# Binding a mixed polar and nonpolar face of an AraC/XylS-type domain

A surface that mixes hydrocarbon with charge asks a binder to cover the nonpolar side chains while supplying partners for the polar groups it shields from water. The target here, an HTH araC/xylS-type domain-containing protein from Alphaproteobacteria, poses this problem: valines and a leucine share its site with threonines, aspartates and arginines. All structures and binding outcomes below come from a predictive model and have not been measured.

Target sequence: MNSPTSLLPDIEDLMPDVERAQQYIGAHLDDAMTVGDVAAAAGVAHRTLYKHFHDTRGTSPMRYARDCRFAEVREALLQACPQDTVTTIAVQWGFCHLGRFSVEYRRRYGERPSETLRRGCPA

Starting design, a 79-residue minibinder with three helices: MPSLSPEAAARVAEYIQRSHAARRPDASEERKREVLRLLLADVRRLFPDPDVDPDDPDIRDVRADLRRLHGEAEREAAQ

Co-folded model of the target and the binder:
């Protein structure tokens, strides 16, 4: 830090690999993604990525990605068009194990994905 | 226990995969095949399989969804 205009370090300035990882994750939520893909985008080894991401965000990179995907699915369900289904929306956001998706969605949000869809596209 | 034939399960999985691939024109052919393989395995598991609990409401919702998508895939194929 060459300028003392901030008395506290900006965590983004200290962990640029985490910033690159988050940007990569956000741009690829709708596709298959591995920890190797995220680490390559961040420019670090897997172990470094896990450590820095955990230190900065309190979670793992792939758990963060999964949390983001669930949030995108829920938003899409709330904005659903008449032709949308839970399955097509879930697959759009990278969920290929539909049963596990459905169970985990209900655990996270207290309602089934179909119930969220009905609120977004009321009868 | 009416189940999808293997051919119908494949059509459902392919229909879903094509919708996904249309949103990802840059996906490699290998990645498209992997997504299809995972979807097909999941469709076979969930669309009345003796090993699946038919009373689990989370599974019933998925099955209902797959049945609707099967109907859409059949209508598309008839065009």
């Amino acid at each position: 830090m060459n300028s003392p205009t901030s008395l506290l370090p900006d965590i983004e300035d200290l962990m640029p690999d985490v910033e690159r990882a988050q940007q990569y994750i956000g741009a690829h939520l709708d596709d298959a993604m591995t920890v190797g893909d995220v680490a390559a985008a961040a420019g670090v080894a897997h172990r470094t990525l896990y450590k820095h991401f955990h230190d900065t965000r309190g979670t793992s990179p792939m758990r963060y990605a999964r949390d983001c995907r669930f949030a995108e699915v829920r938003e899409a369900l709330l904005q659903a068009c008449p032709q949308d289904t839970v399955t097509t929306i879930a697959v759009q956001w990278g969920f290929c194990h539909l049963g596990r998706f459905s169970v985990e969605y209900r655990r996270r949000y207290g309602e089934r994905p179909s119930e969220t869809l009905r609120r977004g596209c009321p009868a | 226990m009416p189940s999808l034939s293997p051919e119908a399960a494949a059509r459902v999985a392919e229909y879903i995969q094509r919708s996904h691939a249309a949103r990802r024109p840059d996906a490699s052919e290998e990645r498209k095949r992997e997504v299809l393989r995972l979807l097909l395995a999941d469709v076979r598991r969930l669309f009345p399989d003796p090993d699946v609990d038919p009373d689990d409401p989370d599974i019933r919702d998925v099955r209902a969804d797959l049945r609707r998508l099967h109907g859409e895939a059949e209508r598309e194929a008839a065009q």

Each trial makes substitutions in the running best, which at first is the starting design. Substituted residues always belong to the binder.

## Trial 1: Arg31 to Tyr

Arg31 to Tyr ranks worse than the starting design. The arginine, in helix 2, rests against target Ala32 in a loop rich in aspartate. Losing a positive charge there may matter, but the variant has no reliable pose to examine.

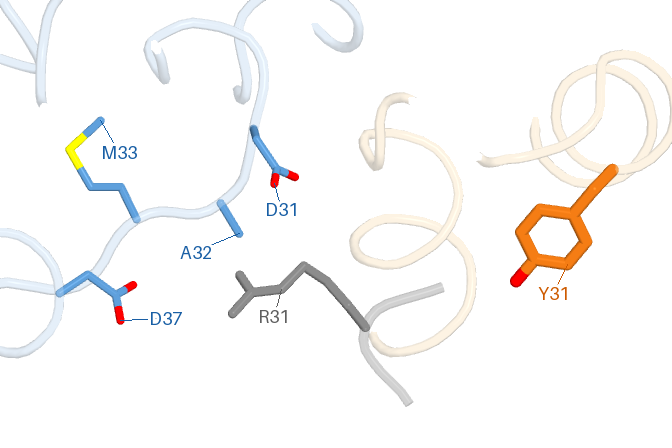
Arg31 to Tyr overlaid on the earlier pose near target Asp31 and Ala32, with the old side chain gray, the new one orange and target residues blue. Each close-up shows one of several predicted models, with close polar atoms joined by dashes; only those that persist from model to model count as bonds in the text.

## Trial 2: Ile16 to Tyr, Asp61 to Tyr, Val62 to Asp, Asp65 to Gln

Together these substitutions are predicted to impair binding. Ile16 and Val62 cover target Val91 and Leu98, Asp61 pairs with target Arg112, and Asp65 hydrogen-bonds to target Thr85, Val86 and Thr87. Removing those carboxylates or placing one against a leucine could each be costly. No dependable complex emerges to distinguish them.

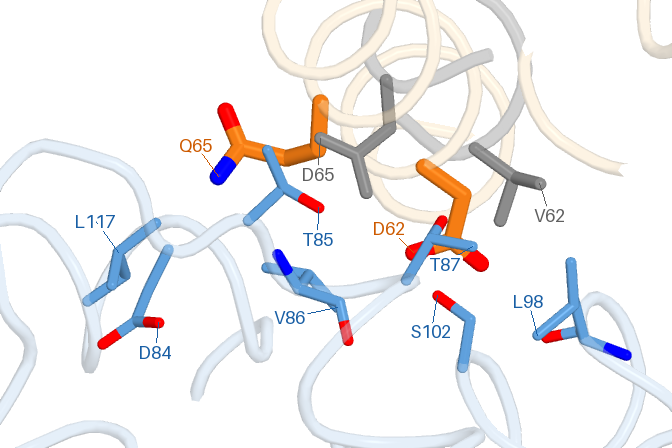
Asp65 to Gln and Val62 to Asp overlaid on the earlier pose near target Thr87 and Leu98.

## Trial 3: His20 to Tyr, Asp58 to Ser, Asp61 to Leu, Leu69 to Gln

This combination underperforms in silico, and its placement is uncertain. It removes the helix 3 salt bridges from Asp58 and Asp61 to target Arg106 and Arg112, a plausible cause. However, it also alters the His20 contact with target Val91 and the Leu69 packing on target Thr87 and Thr88.

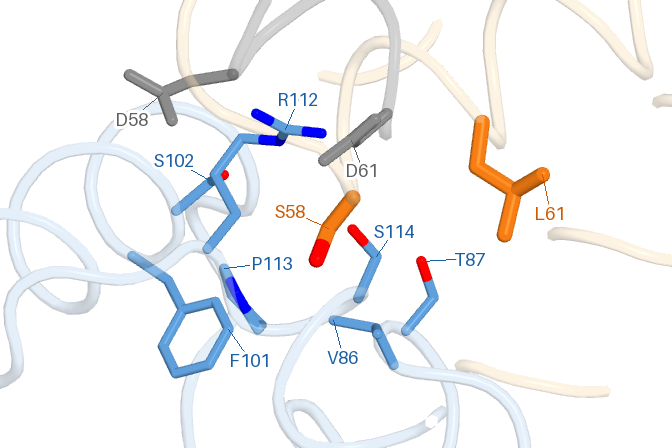
Asp58 to Ser and Asp61 to Leu overlaid on the earlier pose near target Ser102 and Arg112.

## Trial 4: Asp58 to Glu

Asp58 to Glu is computed to be unfavorable. The aspartate lies against target Ser102 and Val103 while pairing with target Arg106. Glutamate keeps the charge yet yields no trustworthy pose, suggesting that an extra methylene puts the carboxylate out of position.

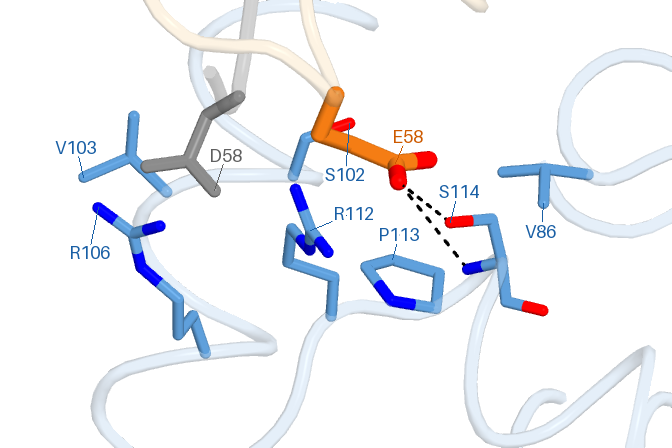
Asp58 to Glu near target Ser102, Val103 and Arg106.

## Trial 5: Leu39 to Met, Asp61 to Met

The two methionines rank worse and leave the binding mode unresolved. Leu39, in helix 2, packs against target Val91, a role methionine might fill. Methionine cannot reproduce the Asp61 salt bridge to target Arg112, making that substitution the likelier culprit, though neither is tested alone.

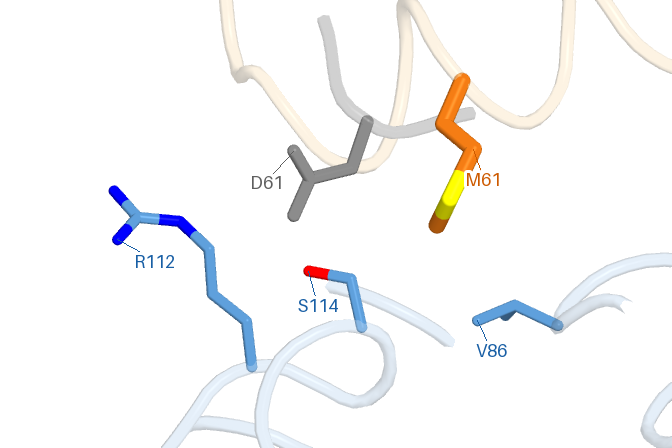
Asp61 to Met near target Arg112 and Ser114.

## Trial 6: His20 to Thr, Asp42 to Glu, Leu46 to Tyr, Asp58 to Glu

This set is predicted to impair binding. It includes Glu58, already unfavorable alone, and lengthens Asp42, which hydrogen-bonds to the backbone of target Leu98. With no credible pose, the effects at positions 20 and 46 cannot be separated. The starting design remains the running best.

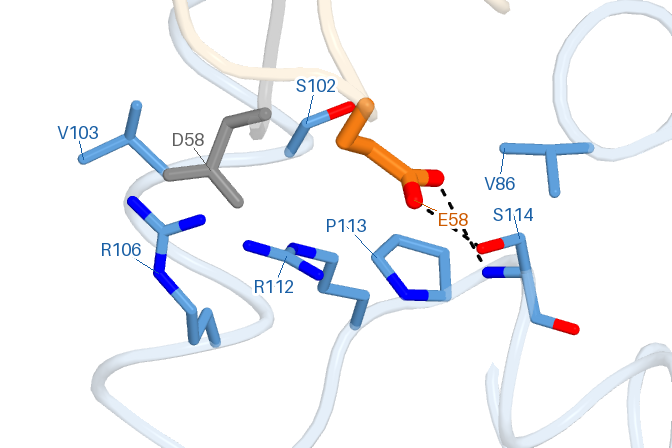
Asp58 to Glu near target Ser102 and Arg106.

## Trial 7: His20 to Ala

His20 to Ala ranks far better and is carried forward. In helix 1, histidine packs on target Val91 and hydrogen-bonds to its backbone. Alanine gives up that bond, keeps the packing and also touches target Gln92. A nonpolar group may suit this spot better than an imidazole, which is costly to strip of water.

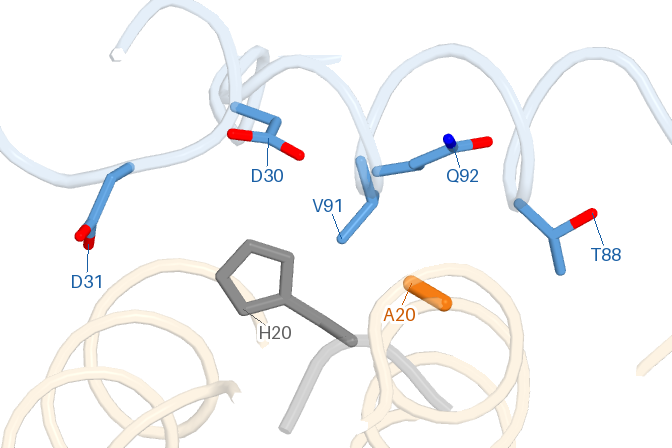
His20 to Ala near target Val91 and Gln92.

## Trial 8: Arg31 to Tyr

In the Ala20 design, Arg31 to Tyr underperforms by a wide margin in silico. The arginine now forms a salt bridge with target Asp31, which tyrosine cannot replace. Losing it with no nearby compensation may explain why the modelled complex becomes unreliable.

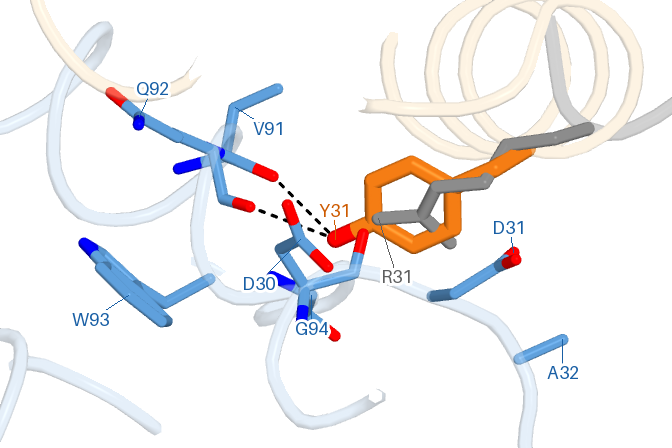
Arg31 to Tyr near target Asp30, Asp31 and Ala32.

## Trial 9: Arg24 to Glu

Arg24 to Glu is computed to be strongly unfavorable. From the loop after helix 1, the arginine forms salt bridges with target Asp30 and Asp31 and a hydrogen bond to the Asp30 backbone. Reversing the charge presumably turns attraction into repulsion, and no convincing pose remains.

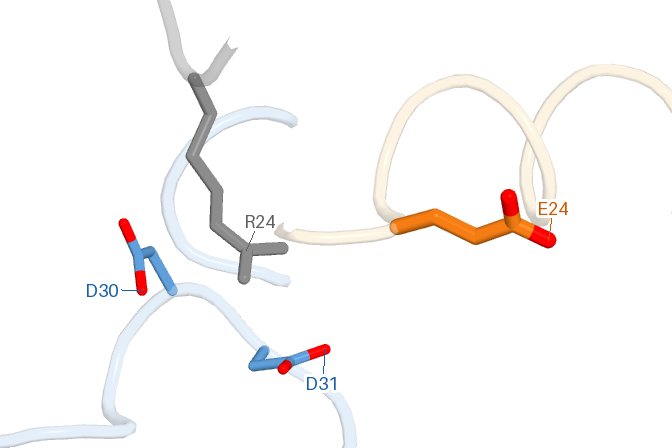
Arg24 to Glu overlaid on the earlier pose near target Asp30 and Asp31.

## Trial 10: Pro6 to Ala, Ser19 to Asp

These helix 1 substitutions are predicted to improve binding, and both join the running best. Position 6 makes no lasting target contact either way. Ser19 only grazes target Thr88, whereas the larger aspartate packs against it.

Elsewhere, binder Pro57 gains packing on target Arg112, Asp58 hydrogen-bonds to target Ser102 through its side chain in place of its backbone, and Ala20 loses touch with target Gln92. The fuller contact at position 19 may help, but neither substitution is isolated.

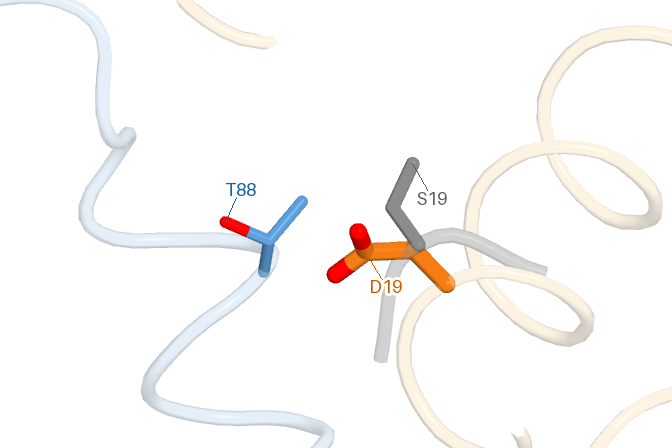
Ser19 to Asp beside target Thr88.

## Trial 11: Leu46 to Tyr

Leu46 to Tyr ranks far worse. In helix 2, a glancing contact with target Leu98 gives way to an equally light one with target Gly99, and binder Asp58 loses its hydrogen bond to target Ser102. The ring may disturb its surroundings without gaining a partner, though these small shifts hardly explain so large a drop.

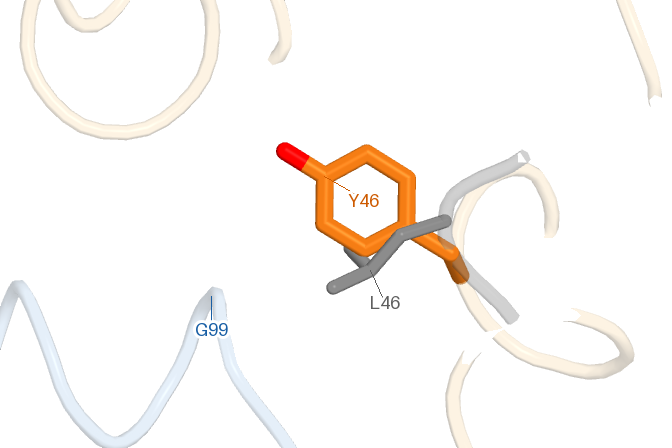
Leu46 to Tyr near target Gly99, with the old binder overlaid on the new pose.

## Trial 12: Arg31 to Trp, Leu46 to Tyr, Asp56 to Leu, Arg68 to Lys

This group is predicted to impair binding severely, with no clear pose. Arg31 had packed on target Asp31 and Ala32, while the other replaced residues only skim the target. Tyr46, already unfavorable alone in this design, could account for the result, so little is learned about the rest.

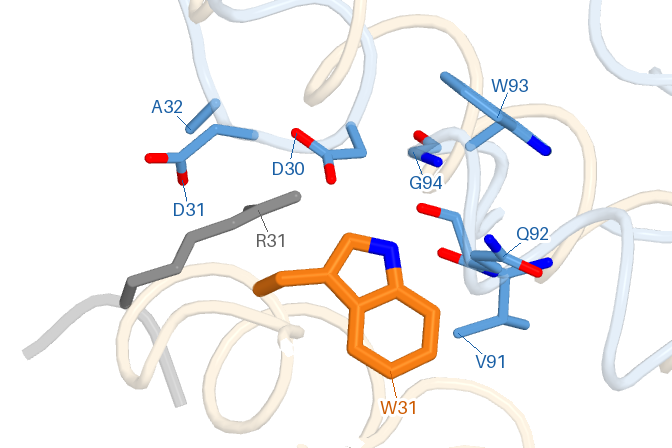
Arg31 to Trp overlaid on the earlier pose near target Asp31 and Ala32.

## Trial 13: Arg23 to Glu, Leu38 to Met

The pair greatly underperforms in silico and cannot be placed with confidence. Arg23, in helix 1, lies against target Gln92, and Leu38, in helix 2, against target Cys96. A new negative charge near target Asp84 seems more disruptive than the nonpolar exchange, but either could contribute.

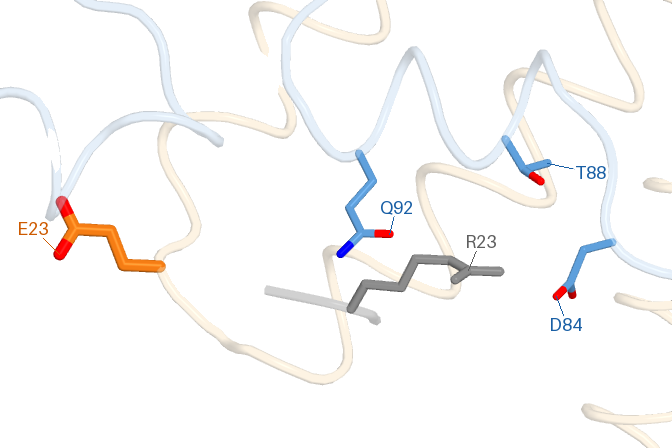
Arg23 to Glu overlaid on the earlier pose near target Asp84 and Gln92.

## Trial 14: Asp19 to Ser, Arg45 to Lys, Asp65 to Asn, Leu66 to Ile

Taken together, these rank far worse and give an uncertain complex. Asp65 hydrogen-bonds to the backbone of target Val86 and Thr87, and a neutral amide is generally a weaker acceptor than a carboxylate. The Asp19 packing on target Thr88, the Arg45 hydrogen bond to target His97 and the faint Leu66 contact with target Leu98 are also at stake.

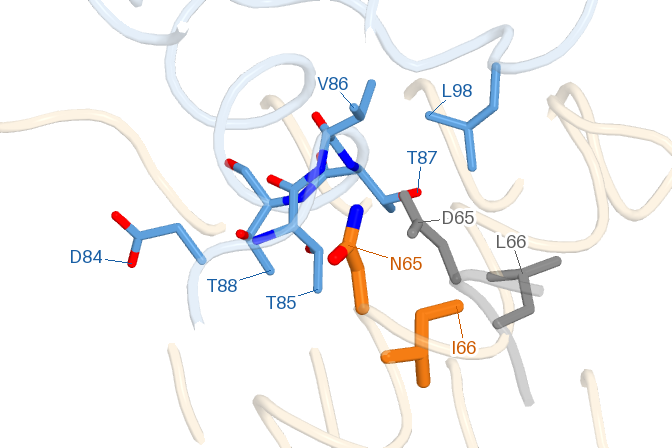
Asp65 to Asn and Leu66 to Ile overlaid on the earlier pose near target Val86, Thr87 and Leu98.

## Trial 15: Arg24 to Lys, Leu39 to Phe, Leu46 to Ile, Leu69 to Gln

The four substitutions are computed to be highly unfavorable. Lysine keeps the charge facing target Asp30 and Asp31 but lacks arginine's broad hydrogen-bonding group. Phenylalanine may crowd target Val91, and glutamine adds polarity where Leu69 covers target threonines. Without a reliable pose, these remain conjectures.

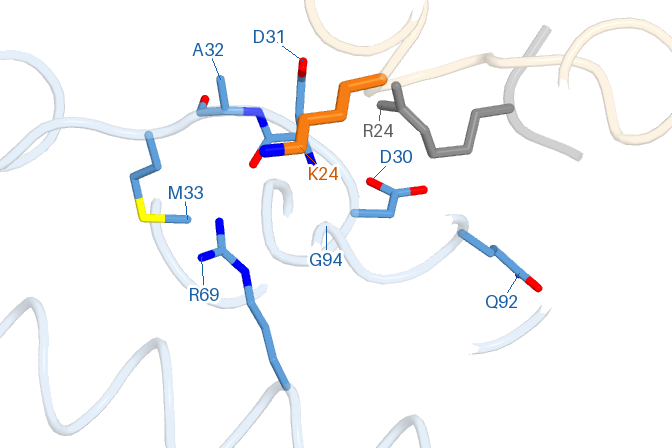
Arg24 to Lys overlaid on the earlier pose near target Asp30 and Asp31.

## Trial 16: Ala20 to Phe, Glu30 to Arg, Arg31 to Tyr, Leu46 to Tyr

This variant outperforms the running best in silico, and all four substitutions are kept. Phe20 packs on target Val91 and regains Gln92, so position 20 need not be small. Tyr31 retains the arginine's packing on target Asp31 and Ala32. Arg30 brushes target Ala32, whereas Glu30 had no steady contact. Tyr46 now hydrogen-bonds to the backbone of target Gly99.

Each tyrosine ranks worse when introduced alone, so context matters. Arg30 may restore the positive charge lost at position 31, and the Tyr46 hydroxyl now has a partner, but no single substitution can be credited.

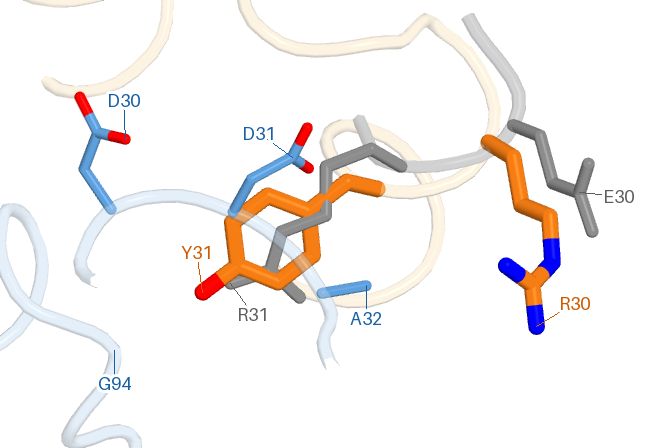
Arg31 to Tyr and Glu30 to Arg near target Asp30, Asp31 and Ala32.

## Trial 17: Leu69 to Glu

Leu69 to Glu is predicted to impair binding sharply, leaving no dependable pose. The leucine, in helix 3, covers target Thr85 and Thr87. Threonine offers a methyl group as well as a hydroxyl, and this patch appears to prefer hydrocarbon to a carboxylate.

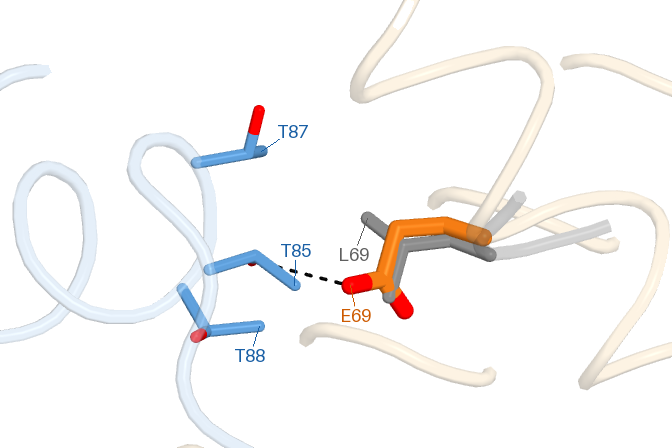
Leu69 to Glu near target Thr85, Thr87 and Thr88.

## Trial 18: Tyr31 to Arg, Leu39 to Glu

These substitutions rank far worse, with the binding mode unresolved. Arginine has served at position 31 before, packing on target Asp31 and Ala32 as tyrosine does. Suspicion therefore falls on Glu39, which would bury a charge where leucine meets target Val91 and Cys96, although it is not tested alone.

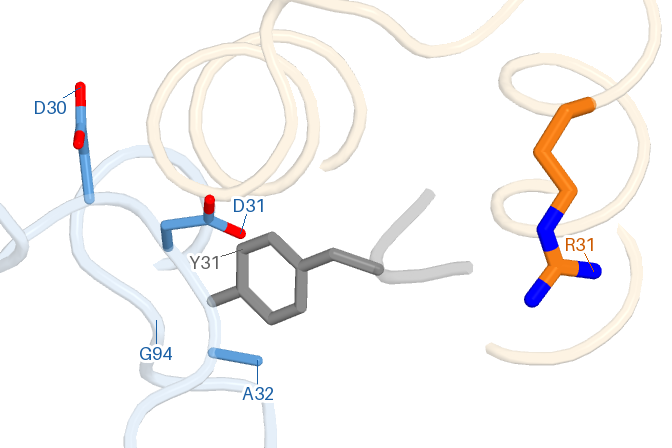
Tyr31 to Arg overlaid on the earlier pose near target Asp31 and Ala32.

## Trial 19: Arg24 to Glu

Arg24 to Glu again underperforms heavily in silico. Here the arginine packs and pairs with target Asp30, and its replacement yields no credible complex. The same result in two backgrounds supports a preference for positive charge opposite this loop.

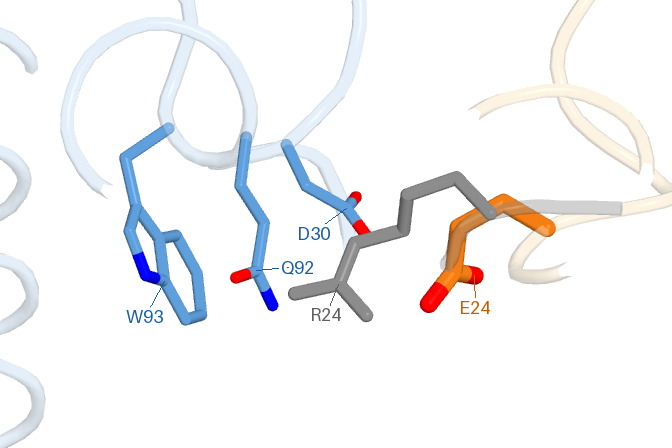
Arg24 to Glu near target Asp30.

## What the predictions favor at this site

The overall best design comes from trial 16. It carries Ala6, Asp19, Phe20, Arg30, Tyr31 and Tyr46, ranks far better than the start, and has a confidently predicted interface.

Final sequence: MPSLSAEAAARVAEYIQRDFAARRPDASERYKREVLRLLLADVRRYFPDPDVDPDDPDIRDVRADLRRLHGEAEREAAQ

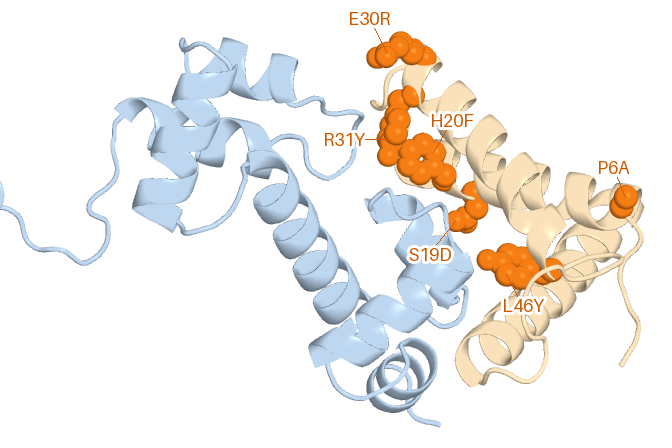
The final complex, with the target pale blue, the binder pale orange and side chains that differ from the start as orange spheres.

The predictions favor a nonpolar center. Binder Ile16, Phe20 and Leu39 cover target Val91, while Val35, Leu38 and Leu39 meet target Cys96. Binder Val62 rests on target Leu98, and Leu69 on target Thr85 and Thr87. At position 20, alanine does much better than histidine, and phenylalanine also fits.

Around this center, the modelled interface matches charges and hydrogen bonds. Binder Arg23 and Arg24 pair with target Asp84 and Asp30, and binder Asp58 and Asp61 with target Arg106 and Arg112. Binder Asp42 bonds to the target backbone at Leu98, and Asp65 at Val86 and Thr87. Tyrosines at binder positions 31 and 46 are favored only in combination with Phe20 and Arg30.

Single substitutions argue against glutamate at binder positions 24, 58 and 69, which respectively reverses a charge pair, lengthens a well-placed aspartate and puts charge into nonpolar packing. Less directly, the combined trials argue against removing the carboxylates at 61 and 65 or adding one at 23, 39 or 62.